The target is an Arm DNA-binding domain-containing protein from Flavobacteriaceae, possibly a single domain of it: MTIMRTSNTFSVLFWVDPKREVNHHVMIYARITVNQKRVLVSLKQKISIDLWDFQKRRAKGSSTKAKQINHYLDSVKARFFHCYQELTSKGKKLQES

The starting binder is a nanobody, numbered sequentially along its chain: QVQLQESGGGLVQAGGSLRVSCAASGRISGFFAIAWFRQAPGKEREFLAAMEYDGLTDYGDSVRGRFTISRDYAKNSVDLQLDGLRPEDTAVYYCAATYSGWGIGSEKTYDYWGQGTQVTVSS

Modelled complex:
């Protein structure tokens, strides 16, 4: 399969699956999209389903727990973006930080 | 609670076009995907098209090239443009939504369904 490079796109969407709730907790997943190709991965991080904001796709509110989860999500997105830039051979700026 | 409402169905001659719309009571952006299915009498629900949160689309094989899914941000709706309609496209068309990213082409993934809108295509 030839990877199309006419539009270099990258995105990360965080989501949970309410159908897979165990003890009021759900696993957080990411869908990573690179040039229209999709990969679904588990983040190995659970959250109380009541704490998840389905509209904003992050933890609700500003409690310490919510901030910890949201900082983790931000770090995950940054890590995936770094990997994307390395694979595109145009990510030298992120490799320096 | 999320409520979905389809509209735009009706009677159309073969070769004609219709646009069906799916309006949501909440923000559509909260779902992982919104999809259109259809069901003819005596048949199973058939996946037609899905739109994921960030605009990615998938189409069922039977409708690829004839149907187009799109999002209307002003109306907070996900629409399906039905072109080149044939009598075998006659069915109830359903809008559905899911928070899950697993199996967006399967009806079992979707927990939120509209009431359906009838599309009838005459010869």
């Amino acid at each position: 399969m030839t990877i199309m490079r006419t539009s270099n796109t990258f995105s990360v969407l965080f989501w949970v699956d309410p159908k897979r709730e165990v003890n009021h907790h759900v696993m957080i997943y990411a869908r990573i999209t690179v040039n229209q190709k999709r990969v679904l991965v588990s983040l190995k991080q659970k959250i109380s389903i009541d704490l998840w904001d389905f509209q904003k796709r992050r933890a609700k509110g500003s409690s310490t727990k919510a901030k910890q989860i949201n900082h983790y999500l931000d770090s995950v997105k940054a890590r995936f973006f770094h990997c994307y830039q390395e694979l595109t051979s145009k990510g030298k700026k992120l490799q320096e930080s | 609670q999320v409520q979905l409402q389809e509209s735009g169905g009706g009677l159309v001659q073969a070769g004609g076009s219709l646009r069906v719309s799916c309006a949501a009571s909440g923000r559509i952006s909260g779902f992982f995907a919104i999809a259109w299915f259809r069901q003819a009498p005596g048949k199973e629900r058939e996946f037609l098209a899905a739109m994921e949160y960030d605009g990615l689309t998938d189409y069922g094989d039977s409708v690829r090239g004839r149907f187009t899914i799109s999002r209307d941000y002003a109306k907070n709706s996900v629409d399906l443009q039905l072109d080149g309609l044939r009598p075998e496209d006659t069915a109830v068309y359903y809008c559905a939504a899911t928070y899950s990213g697993w199996g967006i082409g399967s009806e079992k993934t979707y927990d939120y369904w509209g009431q359906g809108t009838q599309v009838t295509v005459s010869s």

The site spans the target's strands and neighboring loops. It offers nonpolar side chains (L13, W15, P18, Y29, L40, F54), basic ones (K19, R20, R31, R38, R57) and the acidic D17, and all three binder CDRs reach it. The structures and binding effects described here come from computation, not measurement. Each variant is compared with the parent sequence, meaning the best design so far.

## Variant 1: L56I/Y99H

The computed verdict on L56I/Y99H is that it is detrimental. In CDR2, I56 still packs against target R38 but loses leucine's contact with T33. In CDR3, H99 meets target P18 and F54 as tyrosine does, though its smaller, more polar ring may cover them less well. The parent sequence stays.

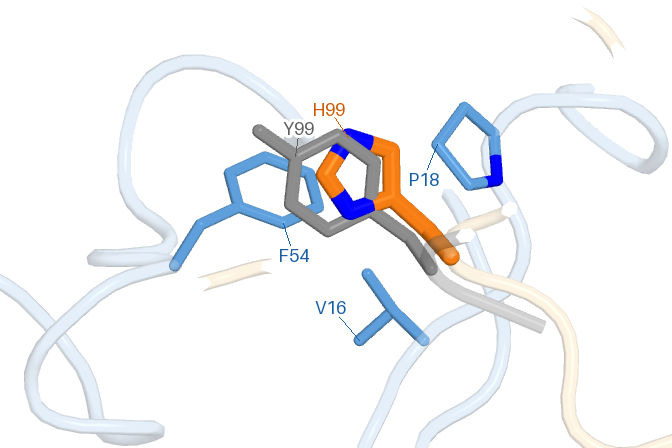
Y99H beside target V16, P18 and F54, with the old side chain gray, the new one orange and target residues blue. Throughout, dashed lines are the polar contacts of just the one model drawn; the text goes by what most predictions agree on, which may be fewer bonds.

## Variant 2: G30I/G105L

Our model suggests that G30I/G105L enhances recognition of the target. In CDR1, I30 keeps glycine's backbone hydrogen bond to target R57 and adds packing against F54 and Q55. Position 105 makes no lasting contact before or after, and binder S100 loses its hydrogen bond to target D17. The new packing is the likeliest source of the gain, and both mutations enter the parent sequence.

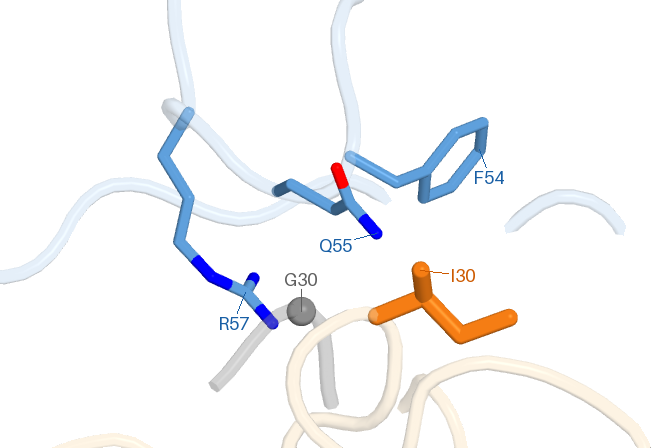
G30I with target F54, Q55 and R57.

## Variant 3: L56I/Y99R

Once L56I/Y99R is made, the binder is predicted to grip far more loosely than the parent sequence. I56 again loses target T33. R99 reaches target P18 and F54, but a flexible, charged chain probably suits them poorly. CDR3 gains hydrogen bonds to target D17, while binder I30 loses target F54 and R57. Neither mutation is kept.

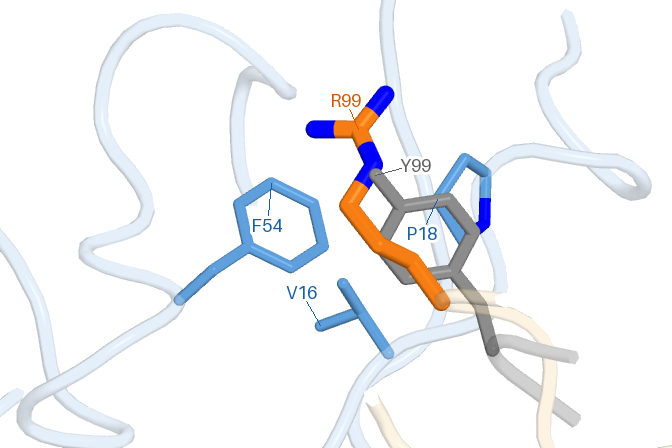
Y99R with target V16, P18 and F54.

## Variant 4: F32Y/S100G/G101N

The F32Y/S100G/G101N variant, set against the parent sequence, is a much weaker binder in the model. In the parent, binder F32 packs against target L13, W15 and R31, while S100 and G101 only graze W15 and its neighbors. No reliable complex emerges for the variant, so its contacts cannot explain the loss. It is dropped.

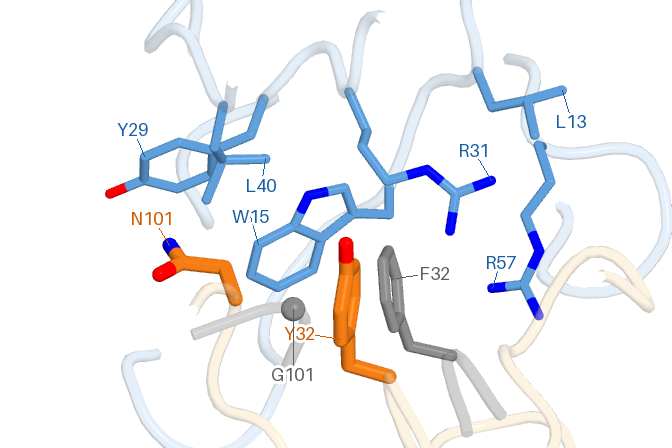
F32Y and G101N with target L13, W15, Y29, R31, L40 and R57.

## Variant 5: F31Y/Y53L/G101L

Introduce F31Y/Y53L/G101L and the prediction is a decline in binding. Binder position 31 loses its backbone hydrogen bond to target R57. L53 keeps target L13 and R57 and adds W15, but gives up tyrosine's hydrogen bond to the Q55 backbone. L101 packs against target W15, D17 and L40, yet binder F32 loses target L13. The added bulk may displace existing contacts, and the parent sequence stands.

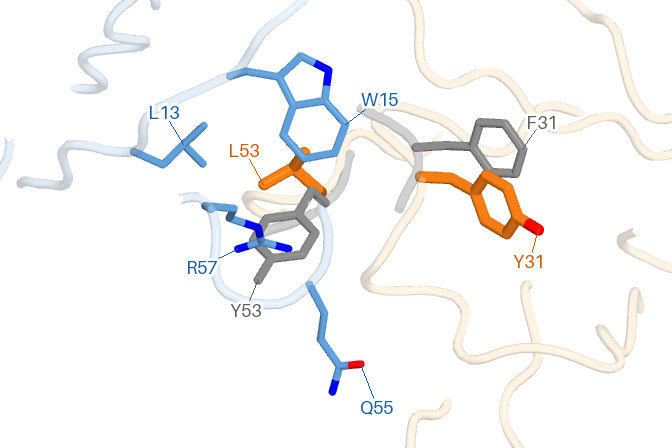
Y53L and F31Y with target L13, W15, Q55 and R57.

## Variant 6: F32W/D54V/Y99M

The computed verdict on F32W/D54V/Y99M is strongly detrimental. Valine cannot form the salt bridge that binder D54 makes with target R31. The other mutations alter the aromatic packing on target L13 and W15 (position 32) and on P18 and F54 (position 99). The variant's placement is too uncertain to apportion the loss, and it is discarded.

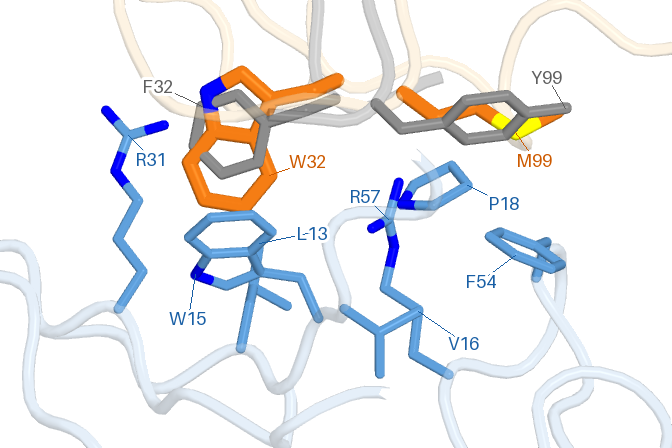
F32W and Y99M with target L13, W15, V16, P18, R31, F54 and R57.

## Variant 7: F32I/G101Y

Our model suggests that F32I/G101Y greatly hinders recognition. Binder I32 keeps target W15 and reaches R57, but leaves L13 and R31. Y101 takes over those residues, hydrogen bonding to R31 and also packing against W15 and L40. A ring supplied from CDR3 is apparently no substitute for the original arrangement, so the parent sequence remains.

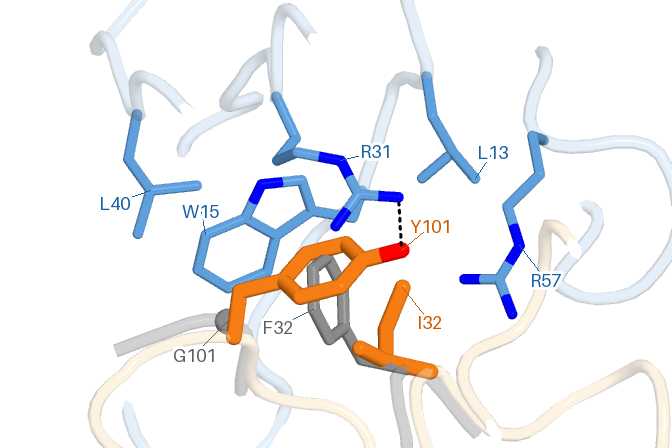
F32I and G101Y with target L13, W15, R31, L40 and R57.

## Variant 8: E52Q/S100Y

Once E52Q/S100Y is made, the binder is expected to hold the target far more loosely. Glutamine removes the charge with which binder E52 bridges target R31 and R38, and tyrosine adds bulk beside target W15 and D17. Either could be responsible, but the model finds no dependable binding geometry. Neither mutation is retained.

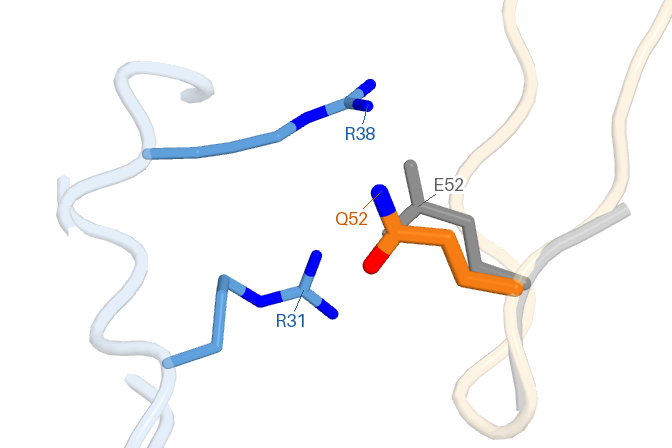
E52Q, laid onto the parent's pose, with target R31 and R38.

## Variant 9: E52D/W102F/T109N

The E52D/W102F/T109N variant is predicted to be a stronger binder than the parent sequence. D52 preserves the salt bridges to target R31 and R38 with a shorter side chain. F102 keeps tryptophan's packing on target W15, Y29 and L40 and adds R20. N109 newly brushes target K19, and binder S100 regains its hydrogen bond to D17. Conserving charge and aromaticity while adjusting size may refine the fit. All three mutations carry forward.

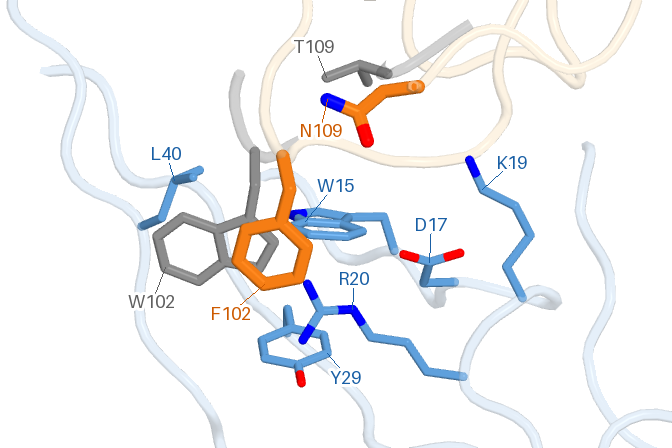
W102F and T109N with target W15, D17, K19, R20, Y29 and L40.

## Variant 10: R27K/D58W/Y99R

Introduce R27K/D58W/Y99R and a steep decline in binding is predicted. K27 packs against target Q55 as arginine does, and R99 still meets target P18 and F54. W58, however, forfeits the salt bridge to target R38 and gains nothing, while binder F32 loses target L13 and R31. These losses plausibly contribute, and the variant is set aside.

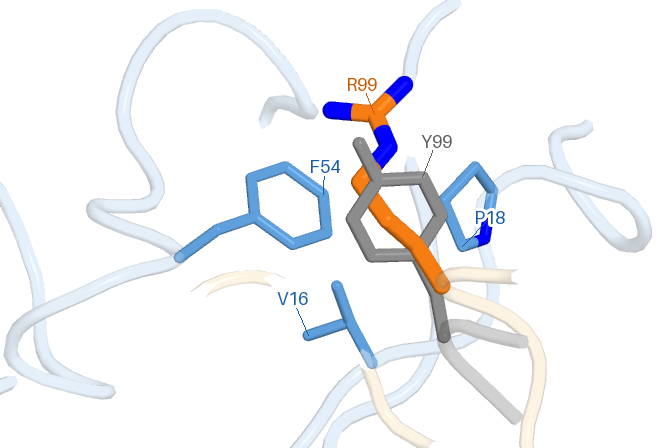
Y99R with target V16, P18 and F54.

## Variant 11: L56I/S100L/N109S

The model's verdict on L56I/S100L/N109S is severely detrimental. Leucine lacks the hydroxyl that binder S100 offers target D17. In the parent, binder L56 packs against target R38 and N109 only skims K19. With no trustworthy complex for the variant, the cause stays open. The parent sequence is unchanged.

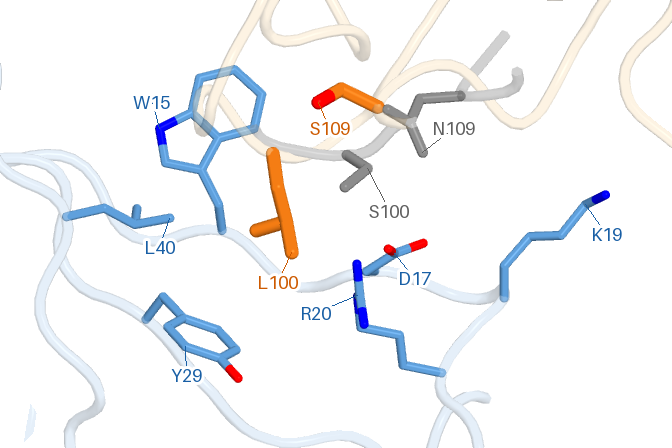
S100L and N109S with target W15, D17, K19, R20, Y29 and L40.

## Variant 12: I28L/Y53V

Our model suggests that I28L/Y53V improves recognition. Binder position 28 has no persistent target contact with either side chain. V53 keeps tyrosine's packing on target L13 but gives up R57. A compact side chain may sit more easily here, although the contacts alone do not explain the gain. Both mutations join the parent sequence.

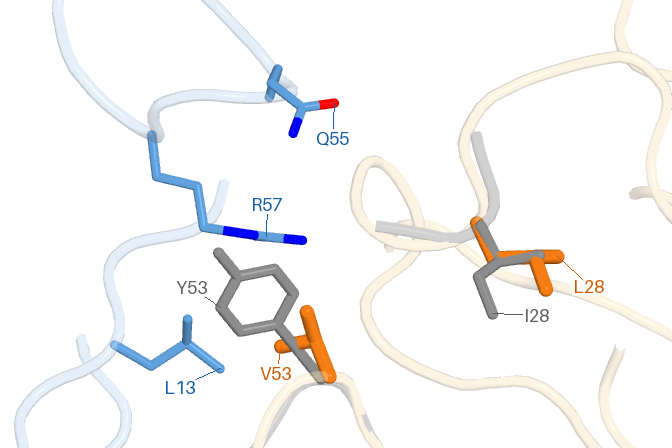
Y53V and I28L with target L13, Q55 and R57.

## Variant 13: G101S/D111N

Once G101S/D111N is made, the modelled grip is far looser than the parent's. Asparagine removes the charge that pairs binder D111 with target K19. Serine adds a side chain where glycine lies close to target W15 and L40. Both are plausible causes, but the variant cannot be placed with confidence. It is not adopted.

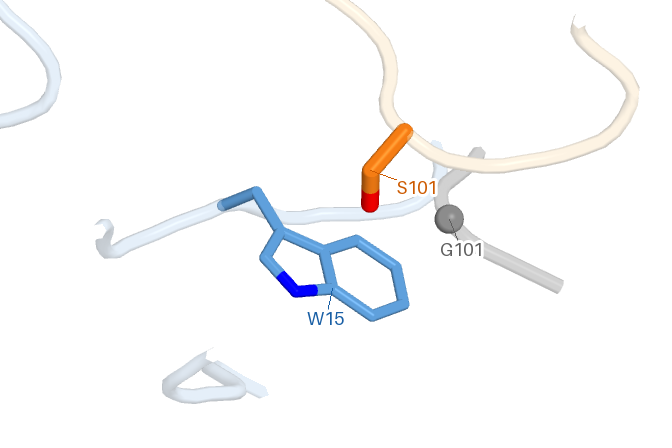
G101S with target W15.

## Variant 14: V53Y/D111Y

The V53Y/D111Y variant, set against the parent sequence, is predicted to be a much weaker binder. Y53 restores contact with target R57 alongside L13. Y111 still packs against target K19 and adds a hydrogen bond to D17, but the salt bridge is gone. A neutral contact probably repays that loss poorly, though the reversion at 53 may also cost something. The parent sequence stays.

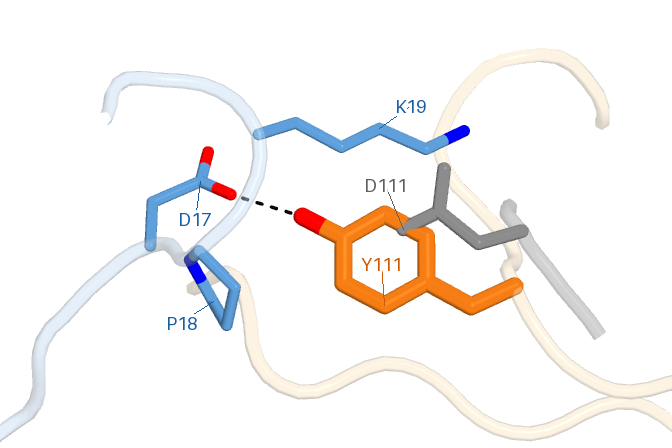
D111Y with target D17, P18 and K19.

## Variant 15: F32W/S100G

Introduce F32W/S100G and the expected result is a large drop in binding. W32 meets target L13, W15 and R31 as phenylalanine does, but binder V53 loses L13 and I30 loses its backbone bond to target R57, perhaps through crowding. G100 gives up serine's hydrogen bond and packing with target D17. Neither mutation carries forward.

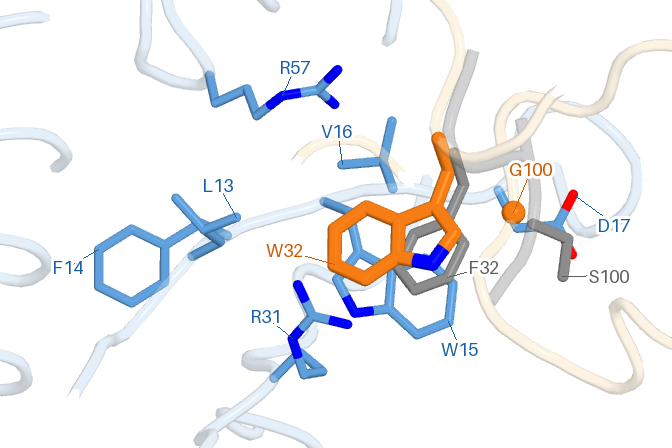
F32W and S100G with target L13, F14, W15, V16, D17, R31 and R57.

## Variant 16: Y99L/F102Q/D111R

The computed verdict on Y99L/F102Q/D111R is highly detrimental. L99 retains target P18 and F54. Q102 keeps target W15 and L40 and hydrogen bonds to R20, but loses phenylalanine's packing on Y29 and R20. R111 replaces the salt bridge to target K19 with a glancing approach between like charges. Lost ring packing and reversed charge probably both matter, and the variant is dropped.

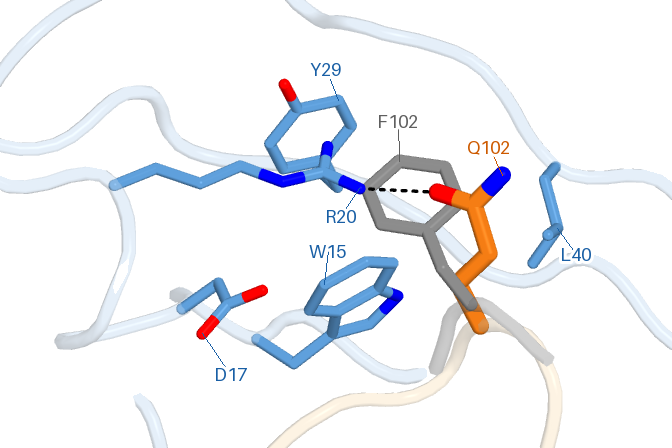
F102Q with target W15, D17, R20, Y29 and L40.

## Variant 17: F31E/D54I

Our model suggests that F31E/D54I sharply hinders recognition. Binder F31 bonds to target R57 through its backbone, so its ring may serve to shape CDR1. Isoleucine cannot reproduce the salt bridge from binder D54 to target R31. No credible complex is found to test either idea, and the parent sequence stands.

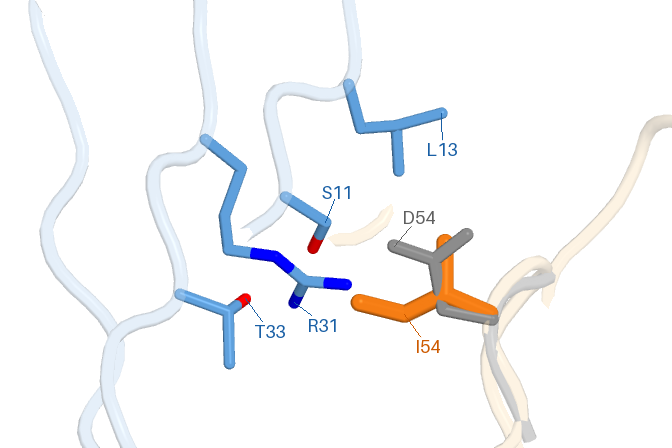
D54I, laid onto the parent's pose, with target S11, L13, R31 and T33.

## Variant 18: L56D/F102E/N109Y

Once L56D/F102E/N109Y is made, the binder is predicted to grip more loosely. D56 only grazes target R38, where leucine packs, and Y109 loses asparagine's light touch on K19. E102 keeps target W15 and L40 and forms a salt bridge with R20, but loses Y29. Binder D54 also loses its bridge to target R31. Extra acids seem not to replace packing, even near arginines, and the variant is discarded.

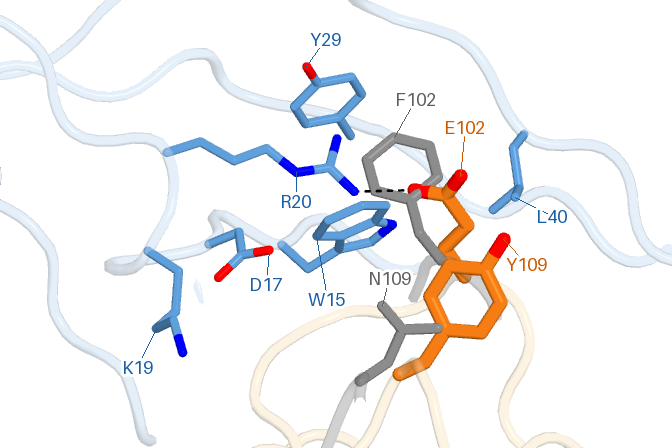
F102E and N109Y with target W15, D17, K19, R20, Y29 and L40.

## Variant 19: I30F/D54E/S100D

The I30F/D54E/S100D variant, set against the parent sequence, is a weaker binder in the model. F30 keeps isoleucine's contacts with target F54, Q55 and R57. E54 keeps the bridge to target R31 and adds L13. D100 pairs with target R20 but puts a negative charge beside D17, serine's former partner, and binder F102 loses R20. Repulsion is a likely contributor, and the parent sequence is retained.

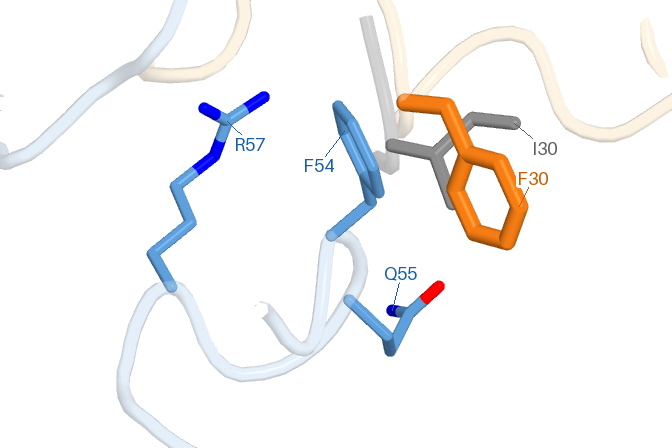
I30F with target F54, Q55 and R57.

## What the target wants

The best design is variant 12, which carries I28L/G30I/E52D/Y53V/W102F/G105L/T109N and is predicted to bind far better than the starting nanobody, with a confidently modelled interface.

Its sequence is: QVQLQESGGGLVQAGGSLRVSCAASGRLSIFFAIAWFRQAPGKEREFLAAMDVDGLTDYGDSVRGRFTISRDYAKNSVDLQLDGLRPEDTAVYYCAATYSGFGILSEKNYDYWGQGTQVTVSS

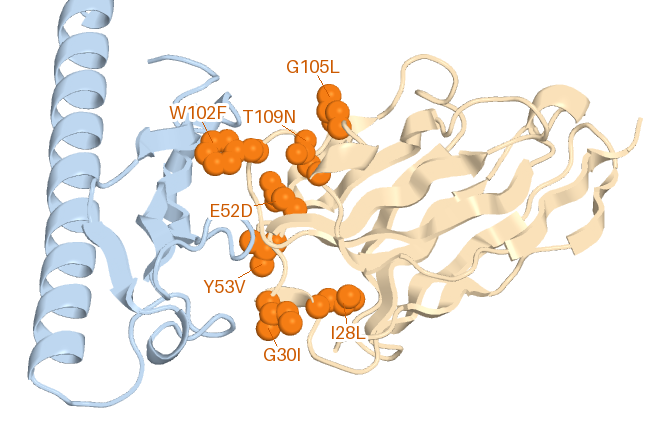
The final complex, with the target pale blue, the binder pale orange and side chains that differ from the start as orange spheres.

Because every variant combines mutations, the preferences at single positions are inferences. The predictions favor aromatic rings on the target's nonpolar surfaces: binder F32 on L13, W15 and R31; binder Y99 on P18 and F54; and binder F102 on W15, R20, Y29 and L40. Aliphatic side chains complete the packing, with binder I30 on target F54 and Q55, V53 on target L13, and L56 on target R38. The CDR1 backbone hydrogen bonds to target R57.

They also favor acids facing particular basic residues: binder D52 with target R31 and R38, D54 with R31, D58 with R38, and D111 with K19. Near target W15 and D17, they prefer the binder's small S100 and G101.

The changes to avoid, on these predictions, are removing those acids, replacing F32 or Y99, trading the ring at 102 for a polar chain, and adding bulk at 100 or 101 or negative charge beside target D17.